The starting design was a 64-residue helical minibinder that lay with its first two helices against the target, a putative Fis-like DNA-binding protein from a gammaproteobacterium.

Target sequence: MTRTSSAPLTQRKKNKKVTLEKAIKQLVGQYFTTIEQHQGNGVLHQELIRRVERELIHQVMKHTEHNQSQTAKILGISRTTLRKKLDDYQL

Starting design: SNPMEEIKAGLILAMLEVLLEIASEESLETAKEVREQLKEEGFSEELQKGFDRIVERYEEKLAS

Backbone model:
């Protein structure tokens, strides 16, 4: 039979996988360390925020099967605001 | 995987794309770790392909 051999090697928590939340924190830290060394200007900050927002909206739309009402509710914005952002981001 | 984890993975990919302009070994390491986790946990094919591509781009940028 197959081994799903997740047999515990110890009784302690052994799951060493990086969590996606931890990866986000690491990248945020790397981002700010880098911009402080180069210039620390707001242009890179605005570009990061814009790209993160676009991807957040894209992924929530995907998970709601493109239901704009549910997407707006999840994001905590109005449907009118969502439609504007979808157009601006070409989503 | 659940929808929230898919959203987190997509956000990580977007951040890596921004950081590619100033690619670092630390960002590449993070990208590789997430890529492996996505494969192990069976994330969407779209995200897995996105991470394969971004890792390749980081490796190319950092190669001398």
């Amino acid at each position: 039979m197959t081994r799903t051999s997740s047999a515990p090697l110890t009784q302690r928590k052994k799951n060493k996988k990086v969590t996606l939340e931890k990866a986000i924190k690491q990248l945020v830290g790397q981002y700010f360390t880098t911009i402080e060394q180069h210039q620390g200007n707001g242009v890179l900050h605005q570009e990061l925020i814009r790209r993160v927002e676009r991807e957040l909206i894209h992924q929530v739309m995907k998970h709601t099967e493109h239901n704009q009402s549910q997407t707006a509710k999840i994001l905590g914005i109005s449907r009118t605001t969502l439609r504007k952002k979808l157009d601006d981001y070409q989503l | 995987s659940n929808p929230m984890e898919e959203i987190k993975a997509g956000l990580i990919l977007a951040m890596l794309e921004v950081l590619l302009e100033i690619a670092s070994e630390e960002s590449l390491e993070t990208a590789k770790e997430v890529r492996e986790q996505l494969k192990e946990e069976g994330f969407s094919e779209e995200l897995q392909k996105g991470f394969d591509r971004i890792v390749e781009r980081y490796e190319e940028k950092l190669a001398s």

On binder helix 1, Leu11, Ile12, Met15 and Leu19 covered a hydrophobic target surface that included Leu20, Ile24, Leu27, Tyr31 and Val52. Helix 2 followed a more polar edge, reaching target Lys17, Gln30 and the Val18 backbone. All structures and binding changes described here were computed, and none was checked by experiment.

## Mutant 1

K8R, I12F and E17D were predicted to impair binding relative to the starting design, the initial baseline. Binder Lys8 had touched target Leu20, and binder Ile12 had nestled among target Leu20, Ala23 and Ile24. Phenylalanine may have been too bulky there, but the mutant could not be placed reliably.

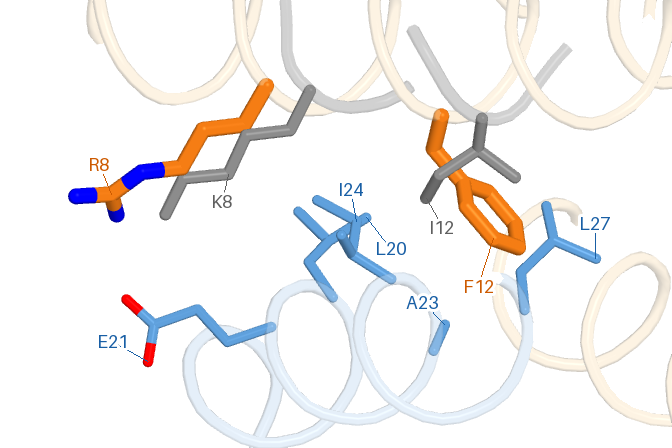
I12F and K8R, with old side chains in gray, new ones in orange, and target residues including Leu20, Ala23 and Ile24 in blue. These views use one predicted model apiece and draw its polar contacts as dashes; only those that persist from model to model count as bonds in the text.

## Mutant 2

S27M, E33Q and Q37T, all in helix 2, were predicted to improve binding and entered the baseline. Binder Met27 traded serine's hydrogen bonds to target Gln30 for packing against target Leu27 and Gln30. Binder Gln33 hydrogen-bonded to target Gln26, which the glutamate had only grazed, and lay along the target's Lys16–Val18 loop. Binder Thr37 preserved the bond to that loop's backbone.

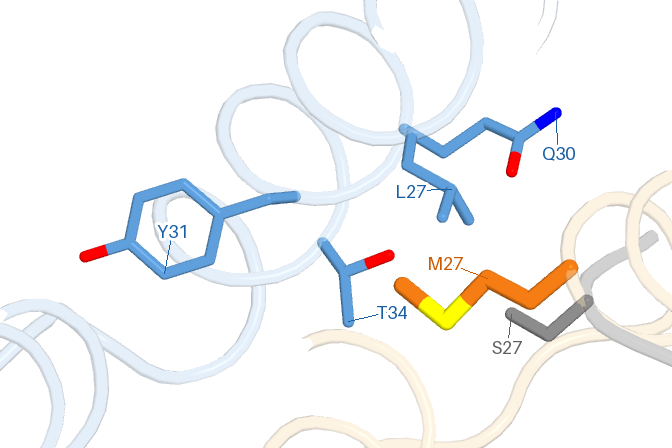
S27M beside target Leu27 and Gln30.

## Mutant 3

With P3R, I7N and E26L, predicted binding was greatly reduced, and no dependable pose emerged. Binder Ile7 had rested on target Gln59, and binder Glu26 on target Gln30. Asparagine probably offered poorer packing than isoleucine.

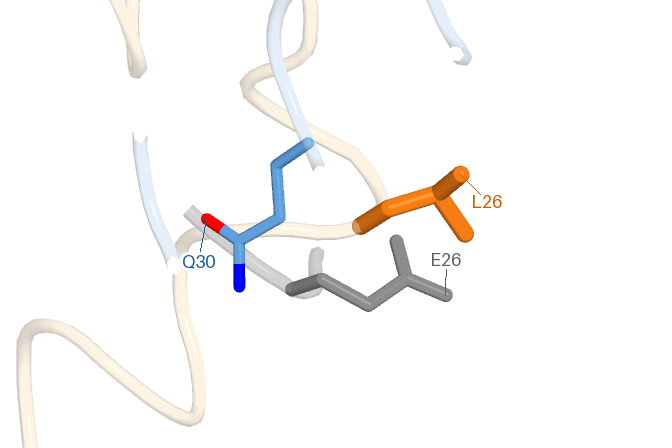
E26L near target Gln30, with the mutant laid onto the baseline pose.

## Mutant 4

G10H, M15W, V18A and K32I were predicted to be highly advantageous, and all were carried forward. Binder Met15 had touched target Leu27 and Leu48; tryptophan kept these and added target Val28, Tyr31 and Val52, plausibly filling the groove between the target helices. Binder His10 lay against target Glu55 and Gln59, where glycine had offered almost nothing. Binder Ala18 gave up target Leu44 and Glu47, and position 32 stayed out of contact.

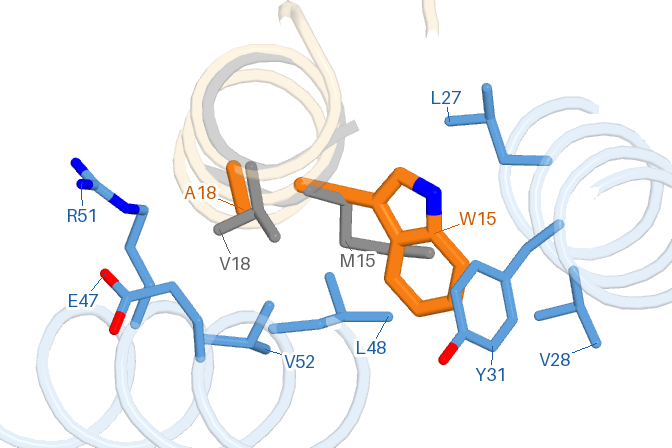
M15W and V18A among target Leu27, Tyr31, Leu48 and Arg51.

## Mutant 5

Combining the reversions H10G and W15M with L19F was predicted to be very damaging. Binder position 10 lost its contacts, and Met15 reached only target Ile24 and Leu27. Binder Phe19 picked up target Leu27 and Leu48, but a neighboring ring apparently could not make up for the reversions.

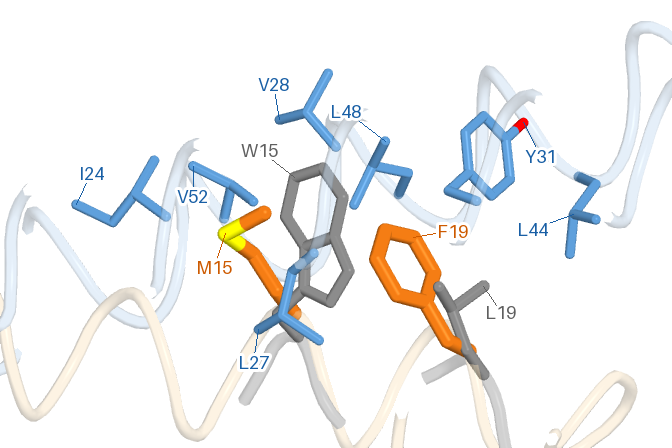
W15M and L19F against target Leu27, Tyr31 and Leu48.

## Mutant 6

The mutant carrying A14L, E26W and T30I was expected to be a much weaker binder. Binder Thr30 had hydrogen-bonded to target Gln26 and Gln30, which an isoleucine side chain cannot do, and binder Leu14 may have crowded target Glu55. The new complex was too uncertain to confirm either idea.

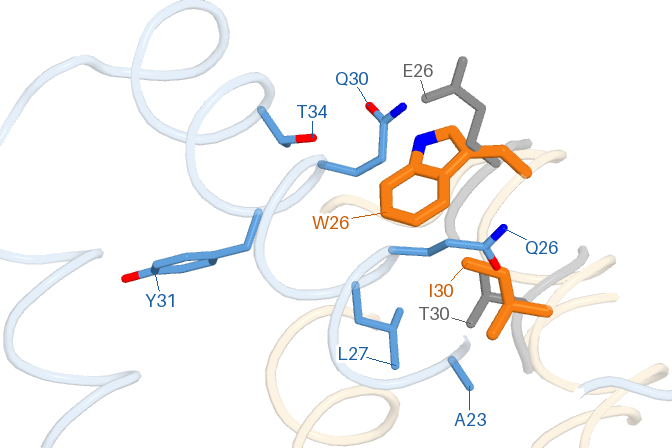
T30I and E26W near target Gln26, Leu27 and Gln30.

## Mutant 7

A18F, I22Y and E56K were predicted to be helpful and joined the baseline. Binder Phe18 retained target Leu48 and Arg51 while recovering target Leu44 and Glu47. In the following binder loop, Tyr22 kept target Thr34 and Leu44 and extended to His38. The larger rings probably covered this end of the site better, since binder position 56 made no lasting contact before or after.

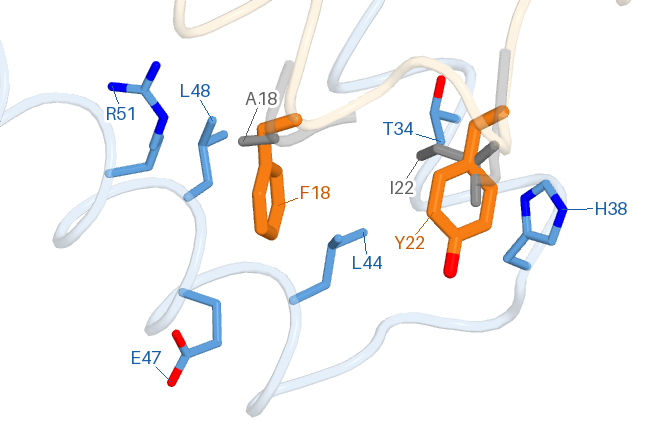
A18F and I22Y against target His38, Leu44 and Leu48.

## Mutant 8

E5Y, K8D and E17L were predicted to impair binding severely, leaving no credible docked arrangement. Binder Glu5 and Lys8 had both leaned on target Leu20, which a short, charged aspartate would likely cover poorly. Leucine could not sustain binder Glu17's salt bridge to target Arg51.

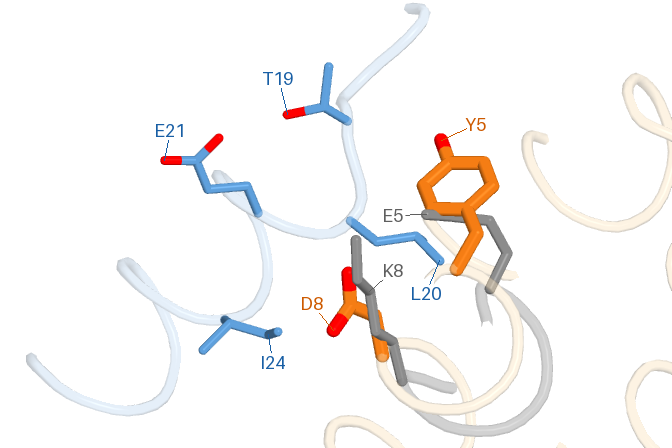
K8D and E5Y around target Leu20 and Glu21.

## Mutant 9

For A9F, H10K and E36R, predicted binding was sharply reduced. Binder Glu36 had lain against target Lys17, so arginine may have been repelled by that lysine-rich loop. The binder's His10 ring also disappeared from beside target Glu55 and Gln59, though the new contacts could not be established.

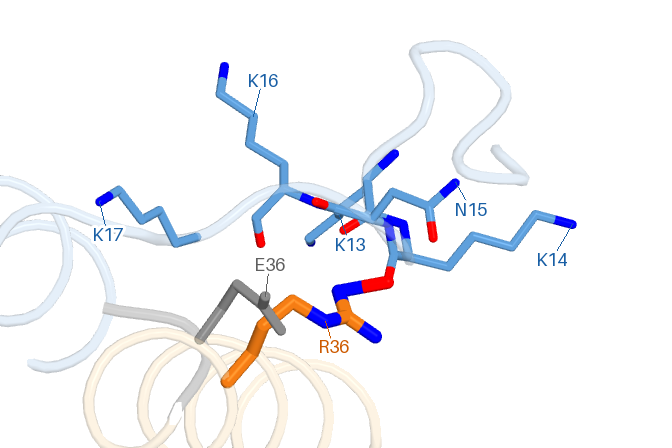
E36R beside the target loop from Lys13 to Lys17.

## Mutant 10

P3N, E5W and V34K were predicted to be very harmful, and the binder's placement became uncertain. Binder Pro3 had met target His63, while binder Val34 had sat at the fringe of target Val18, Leu20 and Ala23. Lysine perhaps brought charge too near that nonpolar patch.

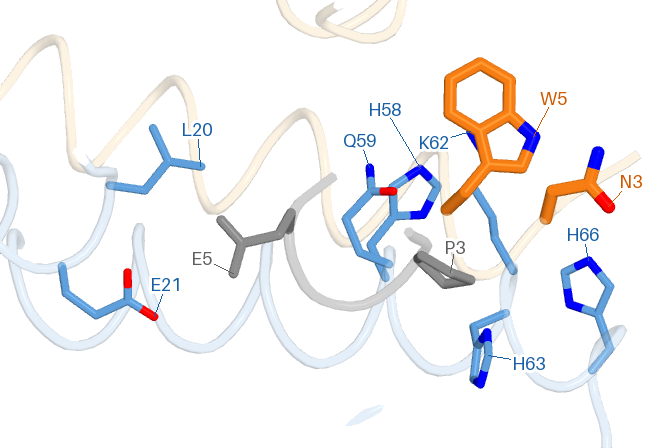
E5W and P3N near target Leu20 and His63, with the mutant superimposed on the baseline pose.

## Mutant 11

K8R, L16F and F18Y gave what was expected to be a far weaker binder. Each new side chain kept its predecessor's partners, so the local contacts explained little. Nearby, however, binder Ile12 lost target Leu27 and binder Leu19 lost target Tyr31, suggesting that added bulk disturbed the fit.

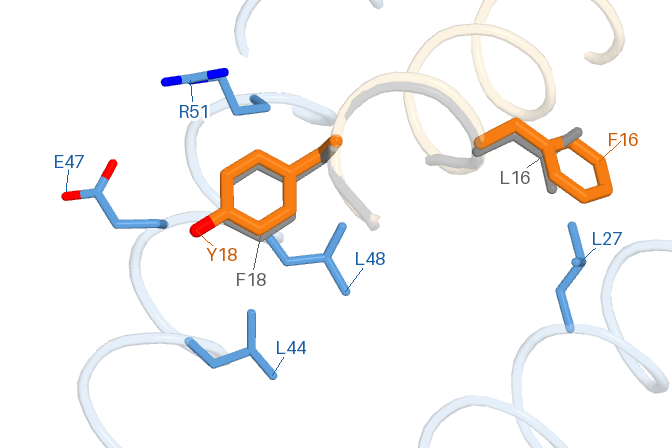
F18Y and L16F with target Leu27, Leu44 and Leu48.

## Mutant 12

H10G, W15M, Y22V and Q33E were predicted to be strongly damaging. No trustworthy pose remained, but the substitutions removed rings that had covered target Glu55, Tyr31 and His38, so lost packing was a likely cause.

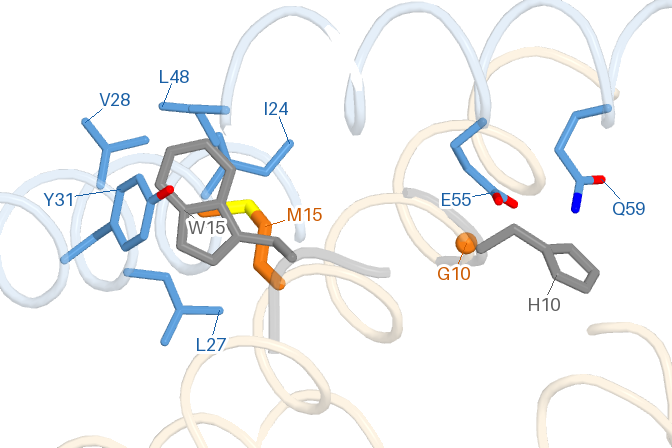
W15M and H10G facing target Leu27, Tyr31, Glu55 and Gln59.

## Mutant 13

Predicted binding was much reduced by T30D, E40W and E46W, with no convincing model of the complex. The tryptophans replaced binder glutamates that had paired with target Lys17 and Lys62. Binder Asp30 would presumably also have pressed a charge against target Ala23 and Leu27.

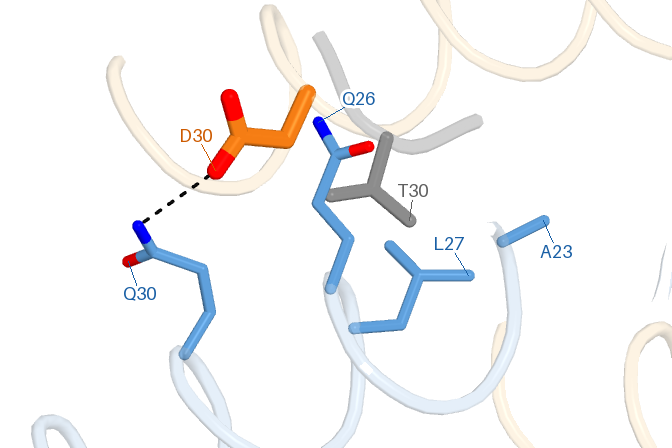
T30D among target Ala23, Gln26, Leu27 and Gln30.

## Mutant 14

E17P, F18Y and E26H were predicted to impair binding greatly. Binder Pro17 lost the salt bridge to target Arg51 and may have distorted helix 1, since binder Tyr18 missed target Leu44 and Glu47, and binder Trp15 left target Tyr31. Binder His26 retained the contacts with target Gln30.

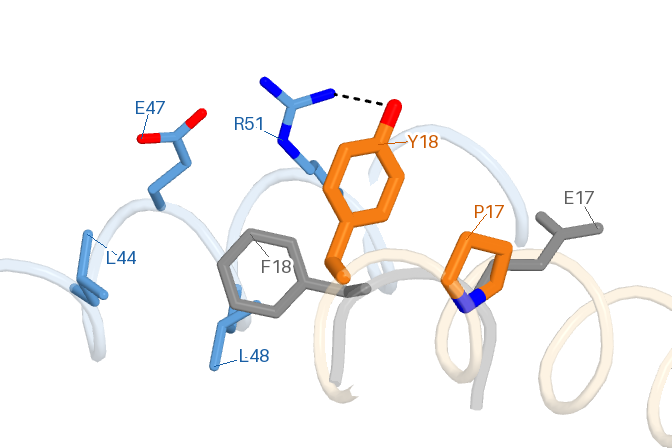
F18Y and E17P beside target Leu48 and Arg51.

## Mutant 15

W15F, F18Y and E36Q were predicted to be highly harmful. The contacts did not readily explain this: binder Phe15 kept tryptophan's partners, binder Tyr18 gained a hydrogen bond to the target Leu44 backbone, and binder Gln36 added target Lys16. Binder Ile12 did lose target Leu27, and the smaller ring at position 15 may have filled the groove less fully.

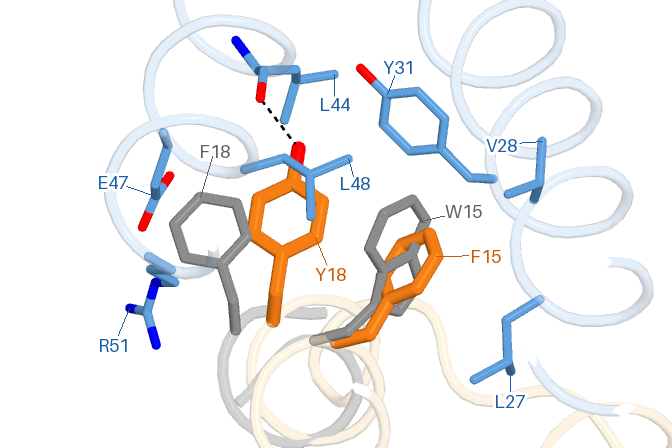
F18Y and W15F against target Leu27, Tyr31, Leu44 and Leu48.

## Mutant 16

With P3L, E5Q, Q33L and T37I, the design was expected to be a much weaker binder. The hydrogen bonds from binder Gln33 to target Gln26 and from binder Thr37 to the target Val18 backbone vanished, as did binder Glu40's salt bridge to target Lys17. Extra packing by binder Ile37 and a bond from binder Gln5 to target Glu21 apparently did not compensate.

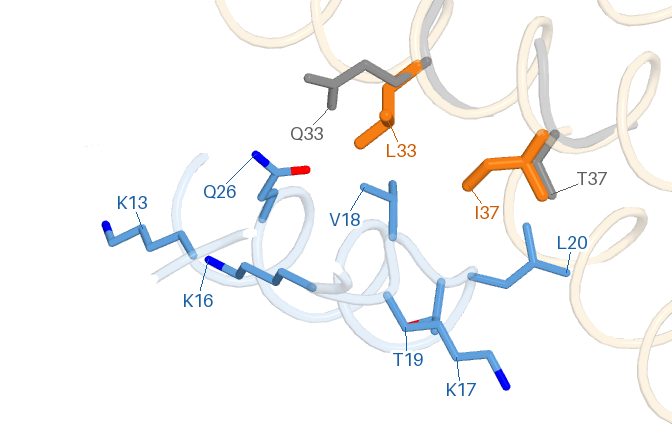
Q33L and T37I along target Lys17, Val18 and Gln26.

## Mutant 17

I12V, T30L, T37V and E40Q were predicted to be severely damaging. Binder Leu30 and Val37 still touched the target but lacked threonine's hydrogen bonds, and binder Gln40 only brushed target Lys17. The shorter binder Val12 no longer reached target Leu20 or Leu27. Both polar anchoring and hydrophobic fit seemed to suffer.

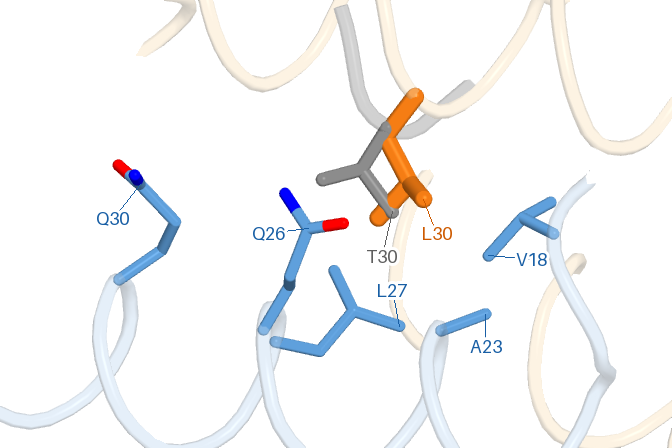
T30L beside target Ala23, Gln26 and Gln30.

## Mutant 18

After W15Y, F18W, M27L and E29L, predicted binding was greatly reduced. Binder Tyr15 hydrogen-bonded to the target Leu27 backbone but lost target Val28 and Tyr31, and binder Leu29 forfeited a salt bridge to target Lys13. Either loss could have mattered, while binder Trp18 and Leu27 kept the earlier partners.

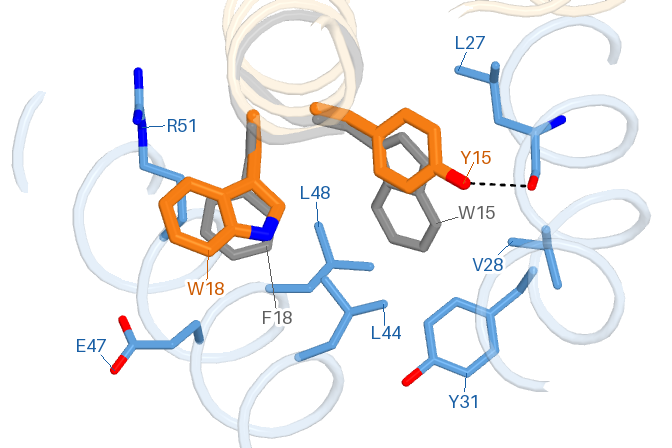
W15Y and F18W among target Leu27, Val28, Tyr31 and Leu48.

## The best design

Mutant 7 was the best overall and was expected to be a far stronger binder than the starting design. It carried G10H, M15W, V18F, I22Y, S27M, K32I, E33Q, Q37T and E56K.

Final design: SNPMEEIKAHLILAWLEFLLEYASEEMLETAIQVRETLKEEGFSEELQKGFDRIVKRYEEKLAS

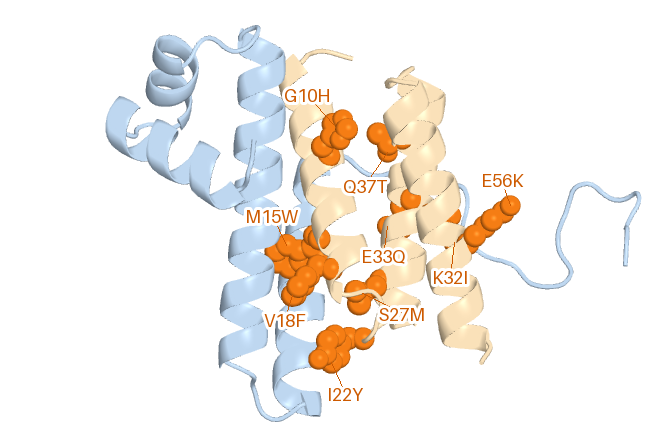
The final complex, with the target pale blue, the binder pale orange and side chains that differ from the start as orange spheres.

Substitutions always came in groups, so preferences at single positions remained inferences. On helix 1, the predictions favored broad hydrophobic coverage: binder Trp15 between target Leu27, Val28, Tyr31 and Leu48, supported by the binder's aliphatic Leu11, Ile12, Leu16 and Leu19. They also favored rings on either side, with binder His10 by target Glu55 and Gln59, and binder Phe18 and Tyr22 around target Leu44.

On helix 2, they favored binder Met27 for packing and Thr30, Gln33 and Thr37 for hydrogen bonds to target Gln26, Gln30 and the Val18 backbone. Glutamates at binder positions 17, 29, 40, 41 and 46 suited the target's surrounding positive charges. The predictions disfavored combinations that shrank binder Trp15, put tyrosine at position 18, introduced proline within helix 1, or exchanged these polar anchors for hydrophobic side chains.